A proline in a surface loop of the target, a transcriptional regulatory protein from Vibrionaceae, marked the site, with four side chains of the starting 63-residue minibinder gathered around it.

Target sequence: MLSVIIVEDDPQIGGLHAQFVQQDGRFKVLAIVSTLADAQKMIEWAKPDLFLVDNYLPDGLGIDLVRALIDVQPRPECVLVTAACDVETAQQAYRFGAFDYLVKPVDYRRLAESLQRFYRLRHPEPLPKAVRQQDLDELFHPQRGKASSAIDDFTLEQMLEHFSHAHVEHTADSMALRLGISKSTARRYLDSAVDAGEIIAYLEHGKVGRPTRVYRRPRLDEITR

Starting binder: MDYSDWTKEQLIEATISYFRKFARENSEYLSKKEKAEIMVSIVEQAYEVFGLDIDELEKKLLQ

Modelled complex:
Amino acid sequence: MLSVIIVEDDPQIGGLHAQFVQQDGRFKVLAIVSTLADAQKMIEWAKPDLFLVDNYLPDGLGIDLVRALIDVQPRPECVLVTAACDVETAQQAYRFGAFDYLVKPVDYRRLAESLQRFYRLRHPEPLPKAVRQQDLDELFHPQRGKASSAIDDFTLEQMLEHFSHAHVEHTADSMALRLGISKSTARRYLDSAVDAGEIIAYLEHGKVGRPTRVYRRPRLDEITR
Amino acid sequence: MDYSDWTKEQLIEATISYFRKFARENSEYLSKKEKAEIMVSIVEQAYEVFGLDIDELEKKLLQ
Repeated sequence: MLSVIIVEDDPQIGGLHAQFVQQDGRFKVLAIVSTLADAQKMIEWAKPDLFLVDNYLPDGLGIDLVRALIDVQPRPECVLVTAACDVETAQQAYRFGAFDYLVKPVDYRRLAESLQRFYRLRHPEPLPKAVRQQDLDELFHPQRGKASSAIDDFTLEQMLEHFSHAHVEHTADSMALRLGISKSTARRYLDSAVDAGEIIAYLEHGKVGRPTRVYRRPRLDEITR
Repeated sequence: MDYSDWTKEQLIEATISYFRKFARENSEYLSKKEKAEIMVSIVEQAYEVFGLDIDELEKKLLQ
């Protein structure tokens, strides 16, 4: 069981992160703290395995927690959450040895990749006596998109038949109706087809103010580069 | 402290709060298109991670 401290000043956001992290039975959230000062106390008091830290805290910057961890033994790891436009903080996180960094808003698929990589770091499988470059690459850069192939290939093929040419557009709603499946299931199939390069997705703004995710075949100029 | 499972209502409220806080804090840096892309992403994650209803989230986010 790996222990996590969440450092986040908004209790609803911190709680949401905790709900996600604890869905993984390999992790336990020990506390959510709202300040840099309280996070620093947790280094010695709770001795967590991992911090999930917002960079912007009421009393300072989360990057300073990352810096404080450099000389701690055993060293807890830190995943730093930062603003999308804060390239300098990302560079500093790398230099100070942060385990990972995420941009706001937190993408939980990406956080799951960080947690999986951290788990493997703490629970390594026996390595061969001679380590190949591929083995090291897998340790430090886990394969993205090795998610379960829960997508039914037959249903995916039926869905793609509804995209006869680039002028034909569908939404999750329209595809769900045509396939007799839920909107959420249709969305999964549509996004799988986007990931495979068969169709593209974009947002279309309606007059009601709600953006709609729309899917179609790529045009010739969208296929080449 | 134990972090027990939240209800779907609590998860919906927290998801909405997260997007609204993010959008407010970044209003000067985000185009209308970028905000829409982020909203879609948050709703997708809420469905994929917590099983939340996409339509309910979208309705509340646009209010």

The binder's first two helices met that proline, P105, and a neighbouring target helix bearing Q12, L16, Q19 and F20. All structures and binding changes were computed, and none was checked by experiment. Each variant was made from the best design so far, called the template.

## Variant 1: Q45→L

Binder Q45, in helix 2, hydrogen-bonded to the backbone of target V106 and Y108 and lay against D107. Predicted binding after Q45→L was greatly reduced, and the template stayed. No reliable pose emerged, plausibly because leucine cannot form those hydrogen bonds.

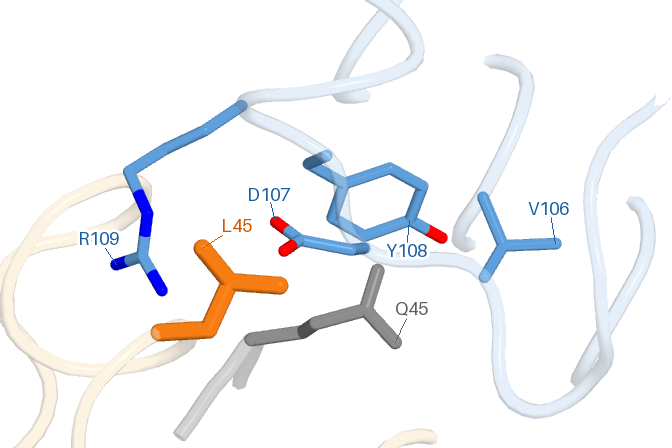
Q45→L near target V106, D107, Y108 and R109, with the old side chain gray, the new one orange and target residues blue. Here and below, any dashes link polar atoms that lie close in one sampled model; the description keeps to bonds found in a majority of the models.

## Variant 2: M39→A

Binder M39, in helix 2, had no lasting target contact. The thing to know about M39→A is that it left the modelled interaction about the same, so it was not kept. Alanine made no steady contact either.

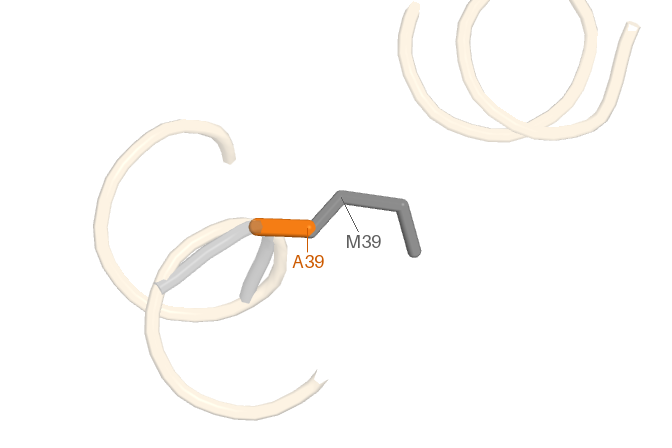
M39→A, with no target residue close enough to draw.

## Variant 3: E44→W

Binder E44, in helix 2, formed salt bridges with target R187 and R213. Predicted affinity improved with E44→W, and this became the template. Tryptophan gave up both bridges without finding a steady partner, so the contacts did not explain the gain.

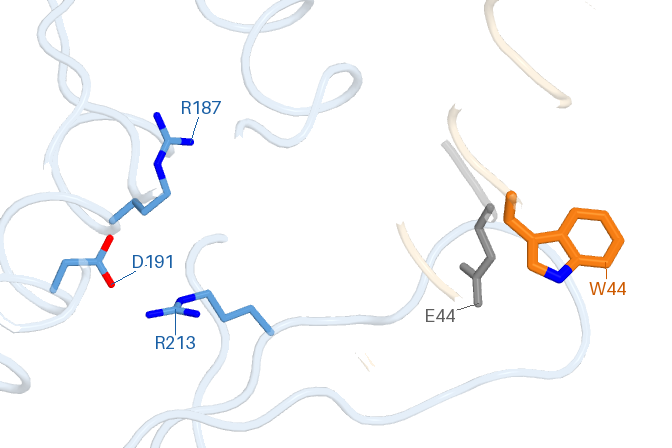
E44→W with target R187, D191 and R213.

## Variant 4: S17→E + K21→Y + F22→Y

In binder helix 1, S17 hydrogen-bonded to target Q12, K21 paired with target D10, and F22 rested on target K104 and P105. Computed binding after these mutations fell sharply, and they were dropped. Y22 kept its predecessor's partners and Y21 met target I13, while E17 sat near target D10. Replacing a salt bridge with repulsion at D10 probably hurt, though no mutation was isolated.

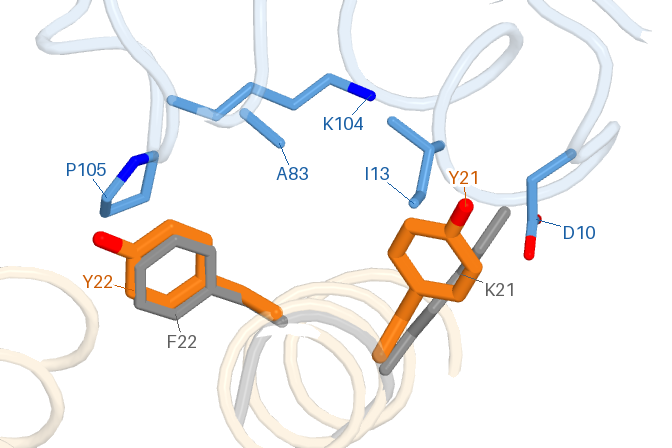
K21→Y + F22→Y with target D10, I13, A83, K104 and P105.

## Variant 5: M1→L

The binder's N-terminal M1 grazed target K28, V29 and L30. M1→L left the predicted interaction essentially alone and was not kept. Leucine held no steady contact, suggesting the terminus contributed little.

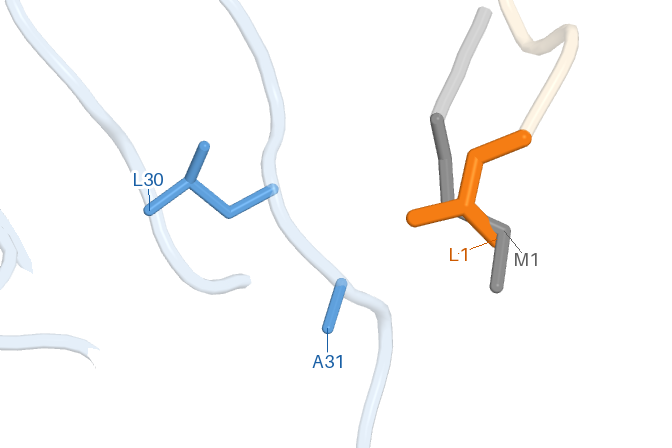
M1→L beside target L30 and A31.

## Variant 6: Q45→E

The template's Q45 still bonded to the backbone of target V106 and Y108. Expected affinity declined with Q45→E, so glutamine stayed. Glutamate kept the Y108 bond but lost the one to V106. It lacks the amide's hydrogen-bond donor, and its charge was probably unwelcome beside target D107.

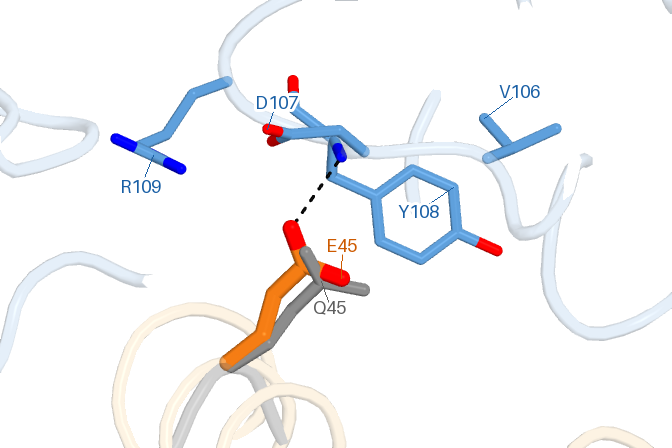
Q45→E with target V106, D107, Y108 and R109.

## Variant 7: L11→N

Binder L11, in helix 1, leaned on target Q19. Binding after L11→N was predicted to be much weaker, and leucine remained. Asparagine hydrogen-bonded to Q19, but binder Y3 lost its bonds to target Q19 and I32, and binder K21 its bridge to target D10. Leucine's nonpolar bulk may have kept this region seated.

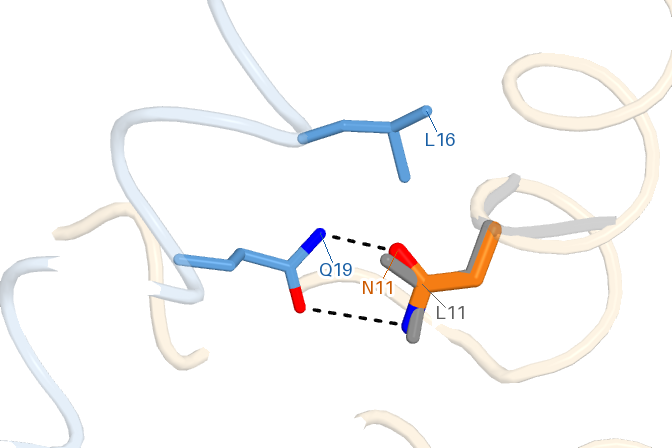
L11→N with target L16 and Q19.

## Variant 8: Q45→D

Aspartate replaced the binder glutamine that reached the backbone of target V106 and Y108. Q45→D greatly weakened the modelled interaction and was discarded. Only the Y108 bond survived, and binder Y18 lost touch with target L16. Like glutamate, aspartate put negative charge near target D107, and its shorter reach may explain the larger penalty.

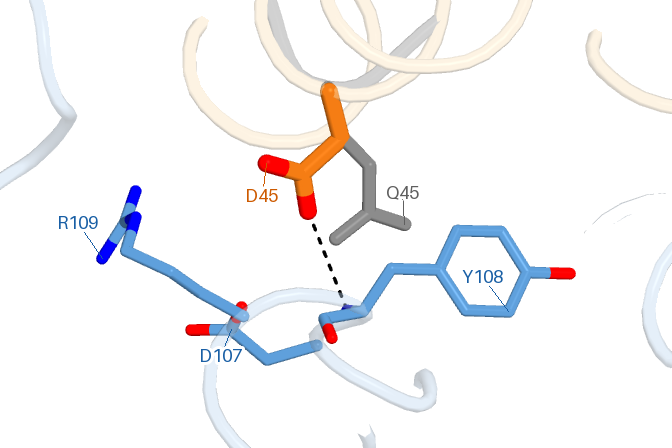
Q45→D with target D107, Y108 and R109.

## Variant 9: Q45→V

Besides its two hydrogen bonds, binder Q45 nestled against target D107 and Y108. Predicted affinity with Q45→V fell far below that of the template, which stood. As with leucine, the binder could not be placed reliably, again suggesting that this stretch of target backbone needed a polar partner.

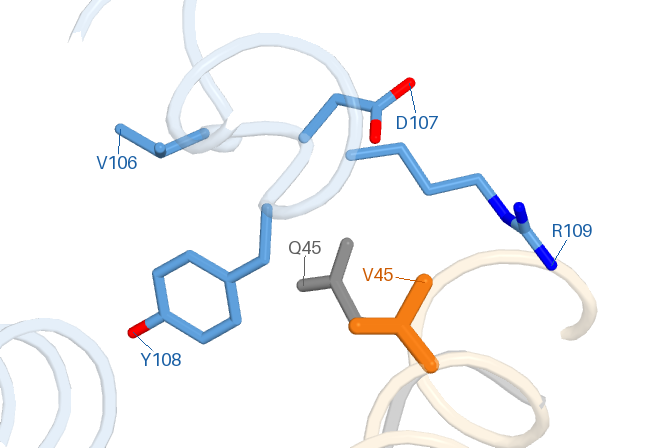
Q45→V laid onto the template's pose, with target V106, D107, Y108 and R109.

## Variant 10: S17→H

Binder S17, in helix 1, touched and hydrogen-bonded to target Q12. Computed binding after S17→H improved, and the mutation joined the template. Histidine contacted and hydrogen-bonded to both D10 and Q12 of the target. Its larger polar ring apparently spanned two partners where serine reached one.

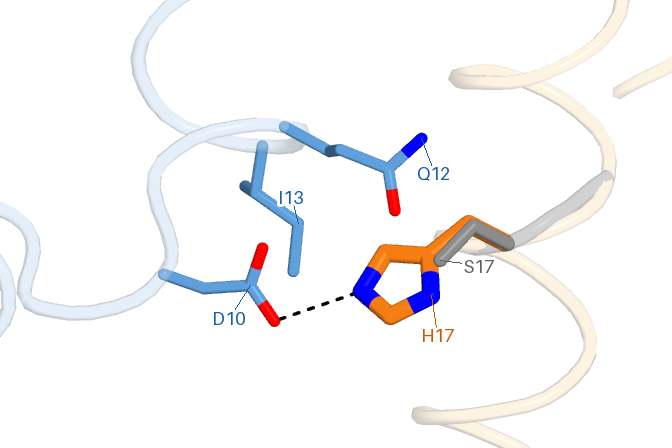
S17→H with target D10, Q12 and I13.

## Variant 11: V49→A

Binder V49, in helix 2, lay against target F20 and Y108, its backbone bonded to target Q23. V49→A made little difference to the predicted interaction and was not adopted. Alanine retained F20 and Q23, and binder E48 gained contact with target L220. That may have offset binder Y18 losing target L16, and binder Q45 losing its V106 bond and Y108 packing.

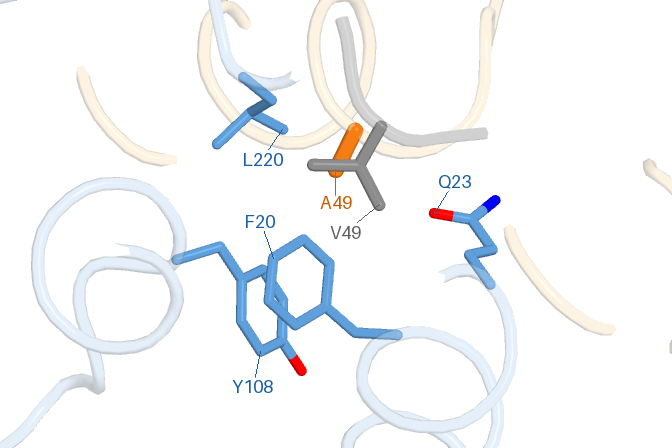
V49→A with target F20, Q23, Y108 and L220.

## Variant 12: V40→S + E48→Y + F50→H

In binder helix 2, V40 brushed target H165, E48 paired with target R109, and F50 sat among target L16, Q19, F20, Q23 and Y108. Expected affinity declined steeply, and the template stayed. The pose shifted, S40 remained peripheral, Y48 had no steady partner, and H50 reached only target Q19 and Q23. Lost hydrophobic packing and the lost salt bridge could each have contributed.

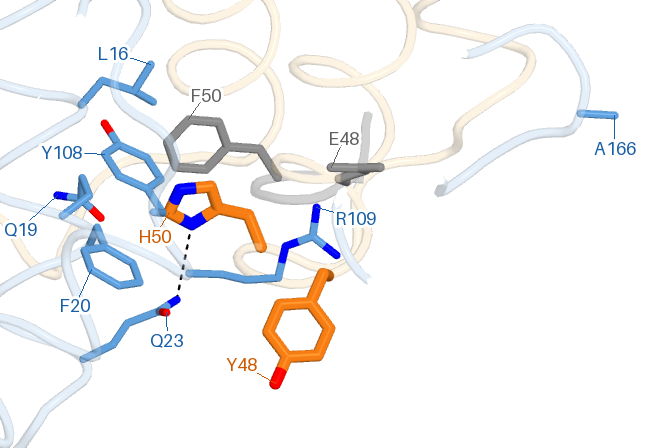
E48→Y + F50→H with target L16, Q19, F20, Q23, Y108 and R109.

## Variant 13: Y3→I + F19→Y + Y29→R

Y3, in the binder's N-terminal loop, touched target A18, V29, A31 and I32, while binder F19 and Y29, in helix 1, had no steady partners. Predicted binding after these mutations improved, and all three were carried forward. I3 kept target V29 and I32, and its backbone bond moved from target Q19 to Q22. Y19 stayed unengaged, and R29 skimmed target A84. Binder S4 and W6 gained backbone bonds to target Q19, and W6 also met target L16. The loop may have settled better, but no single mutation could be credited.

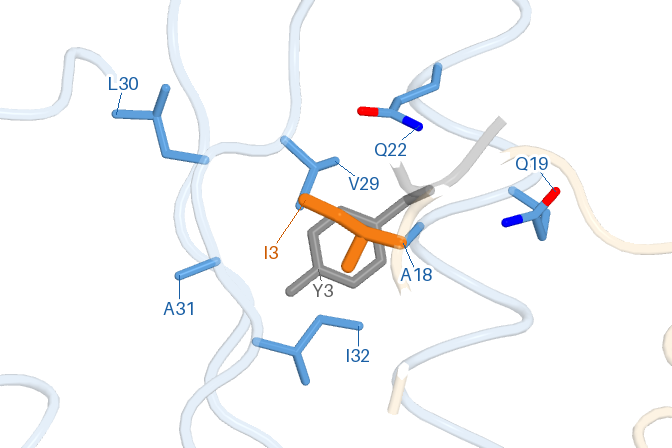
Y3→I with target A18, Q19, Q22, V29, A31 and I32.

## Variant 14: Y18→M + V49→F + F50→T

Binder Y18, in helix 1, lay among target I13, L16, H17 and P105 and bonded to the V106 backbone. Binder V49 and F50 both covered target F20 and Y108. The combination greatly weakened the modelled interaction and was dropped. M18 kept only I13 and L16, T50 had no steady contact, and binder I42 left P105. F49 reached target L16, F20 and Y108, but apparently could not make up for two lost aromatic rings.

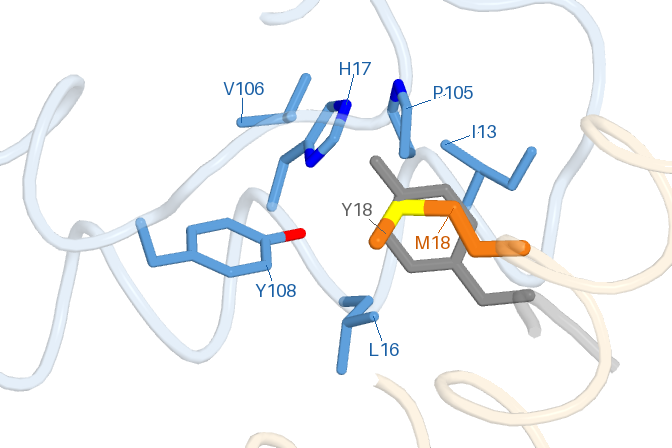
Y18→M with target I13, L16, H17, P105, V106 and Y108.

## Variant 15: M1→L + L11→N + A14→G

Binder M1 had no steady partner here, while in helix 1, L11 touched target Q19 and A14 touched target Q12 and L16. Computed affinity fell far below the template's, and nothing was kept. All three new residues made only glancing contacts. Given the earlier single mutations, L11→N was a likely cause, though glycine may also have loosened the helix.

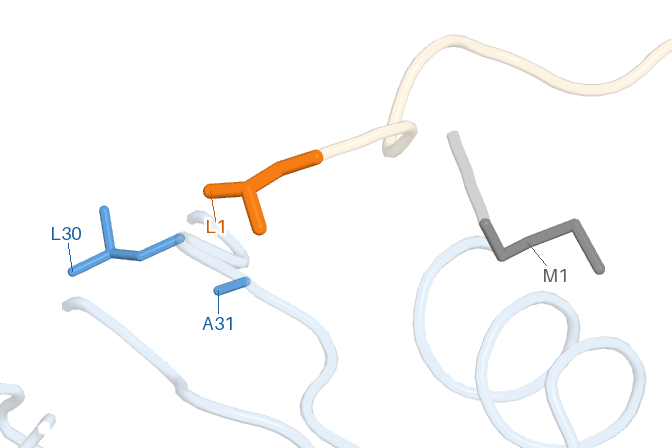
M1→L with target L30 and A31.

## Variant 16: E13→D

Binder E13, in helix 1, only just reached target Q12. Predicted binding after E13→D was about unchanged, and glutamate stayed. Aspartate kept the same charge and faint contact, as might suit an edge position.

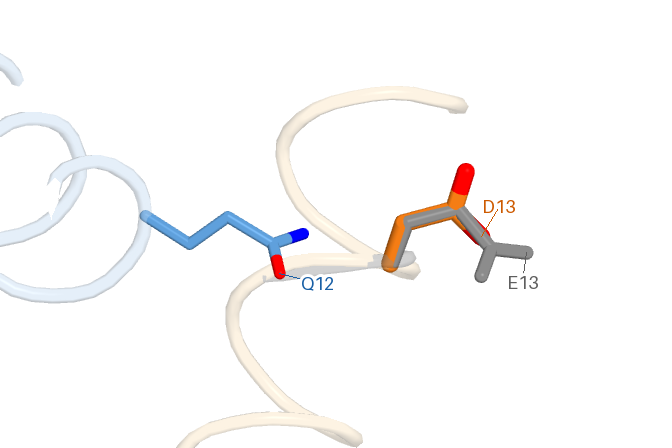
E13→D with target Q12.

## Variant 17: S4→D + E13→D + F22→Y

Binder loop residue S4 bonded through its backbone to target Q19, E13 grazed target Q12, and F22 covered target K104 and P105. These mutations left the expected interaction much as it was and were not adopted. All those contacts persisted, probably because one used only backbone and the other substitutions were conservative. Tolerance of Y22 here pointed to S17→E or K21→Y as the trouble in variant 4.

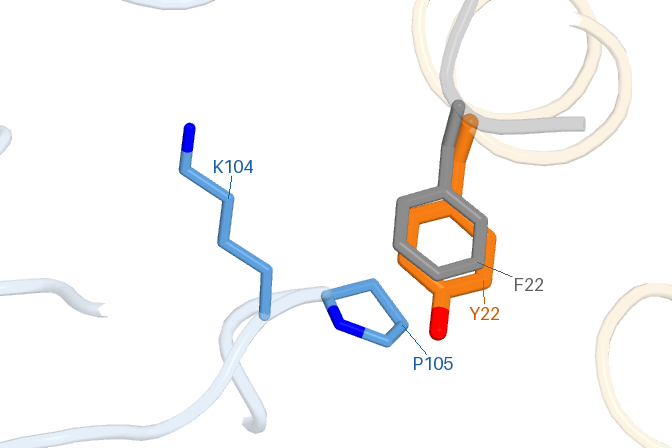
F22→Y with target K104 and P105.

## Variant 18: F22→R + Q45→K + E48→Q

Binder F22 rested on target K104 and P105, Q45 bonded to the backbone of target V106 and Y108, and E48 now bonded to that of target L220. Predicted affinity dropped sharply, and the template remained. No dependable pose was found. Losing Q45 was a plausible cause given its earlier substitutions, though arginine beside target K104 could have added repulsion.

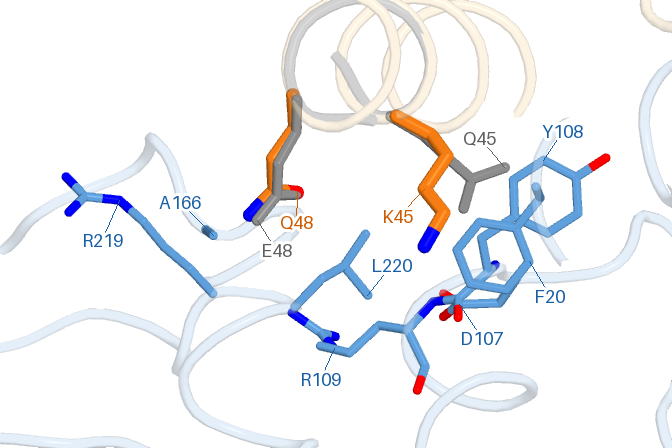
Q45→K + E48→Q laid onto the template's pose, with target F20, D107, Y108, R109 and L220.

## What the predictions favored

The best design was variant 13, which carried Y3→I + S17→H + F19→Y + Y29→R + E44→W and was predicted to bind far better than the start.

Final binder: MDISDWTKEQLIEATIHYYRKFARENSERLSKKEKAEIMVSIVWQAYEVFGLDIDELEKKLLQ

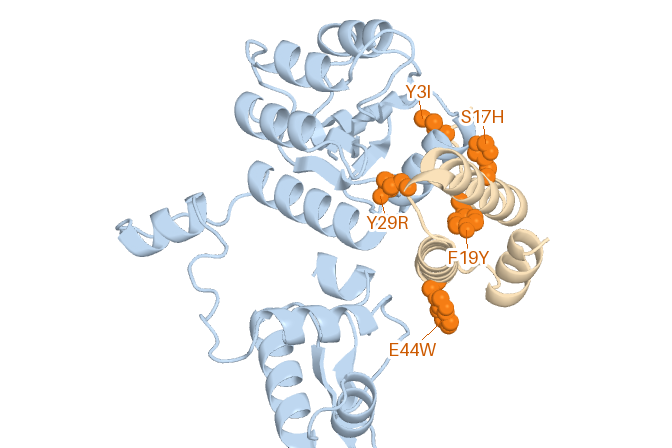
The final complex, with the target pale blue, the binder pale orange and side chains that differ from the start as orange spheres.

The predictions most clearly favored glutamine at binder position 45, a neutral amide able to bond to the target backbone at V106 and Y108. They also favored aromatic rings at binder 18 and 50, over the surface formed by target L16, F20, P105 and Y108, though that evidence came from combined mutations. Binder 22 accepted phenylalanine or tyrosine against P105.

Near target D10 and Q12, the preferred arrangement was histidine at binder 17 with lysine retained at 21. Leucine at binder 11 suited target Q19, and isoleucine at 3 fitted against target V29 and I32. Tryptophan beat glutamate at binder 44, although its contacts with target H165 and H167 appeared only in later models. Binder 1, 4, 13, 39 and 49 each tolerated a substitution.

The changes to avoid, by these predictions, were aliphatic or acidic residues at binder 45 and asparagine at 11. Less certainly, they included negative charge facing target D10 and polar replacements for binder F50.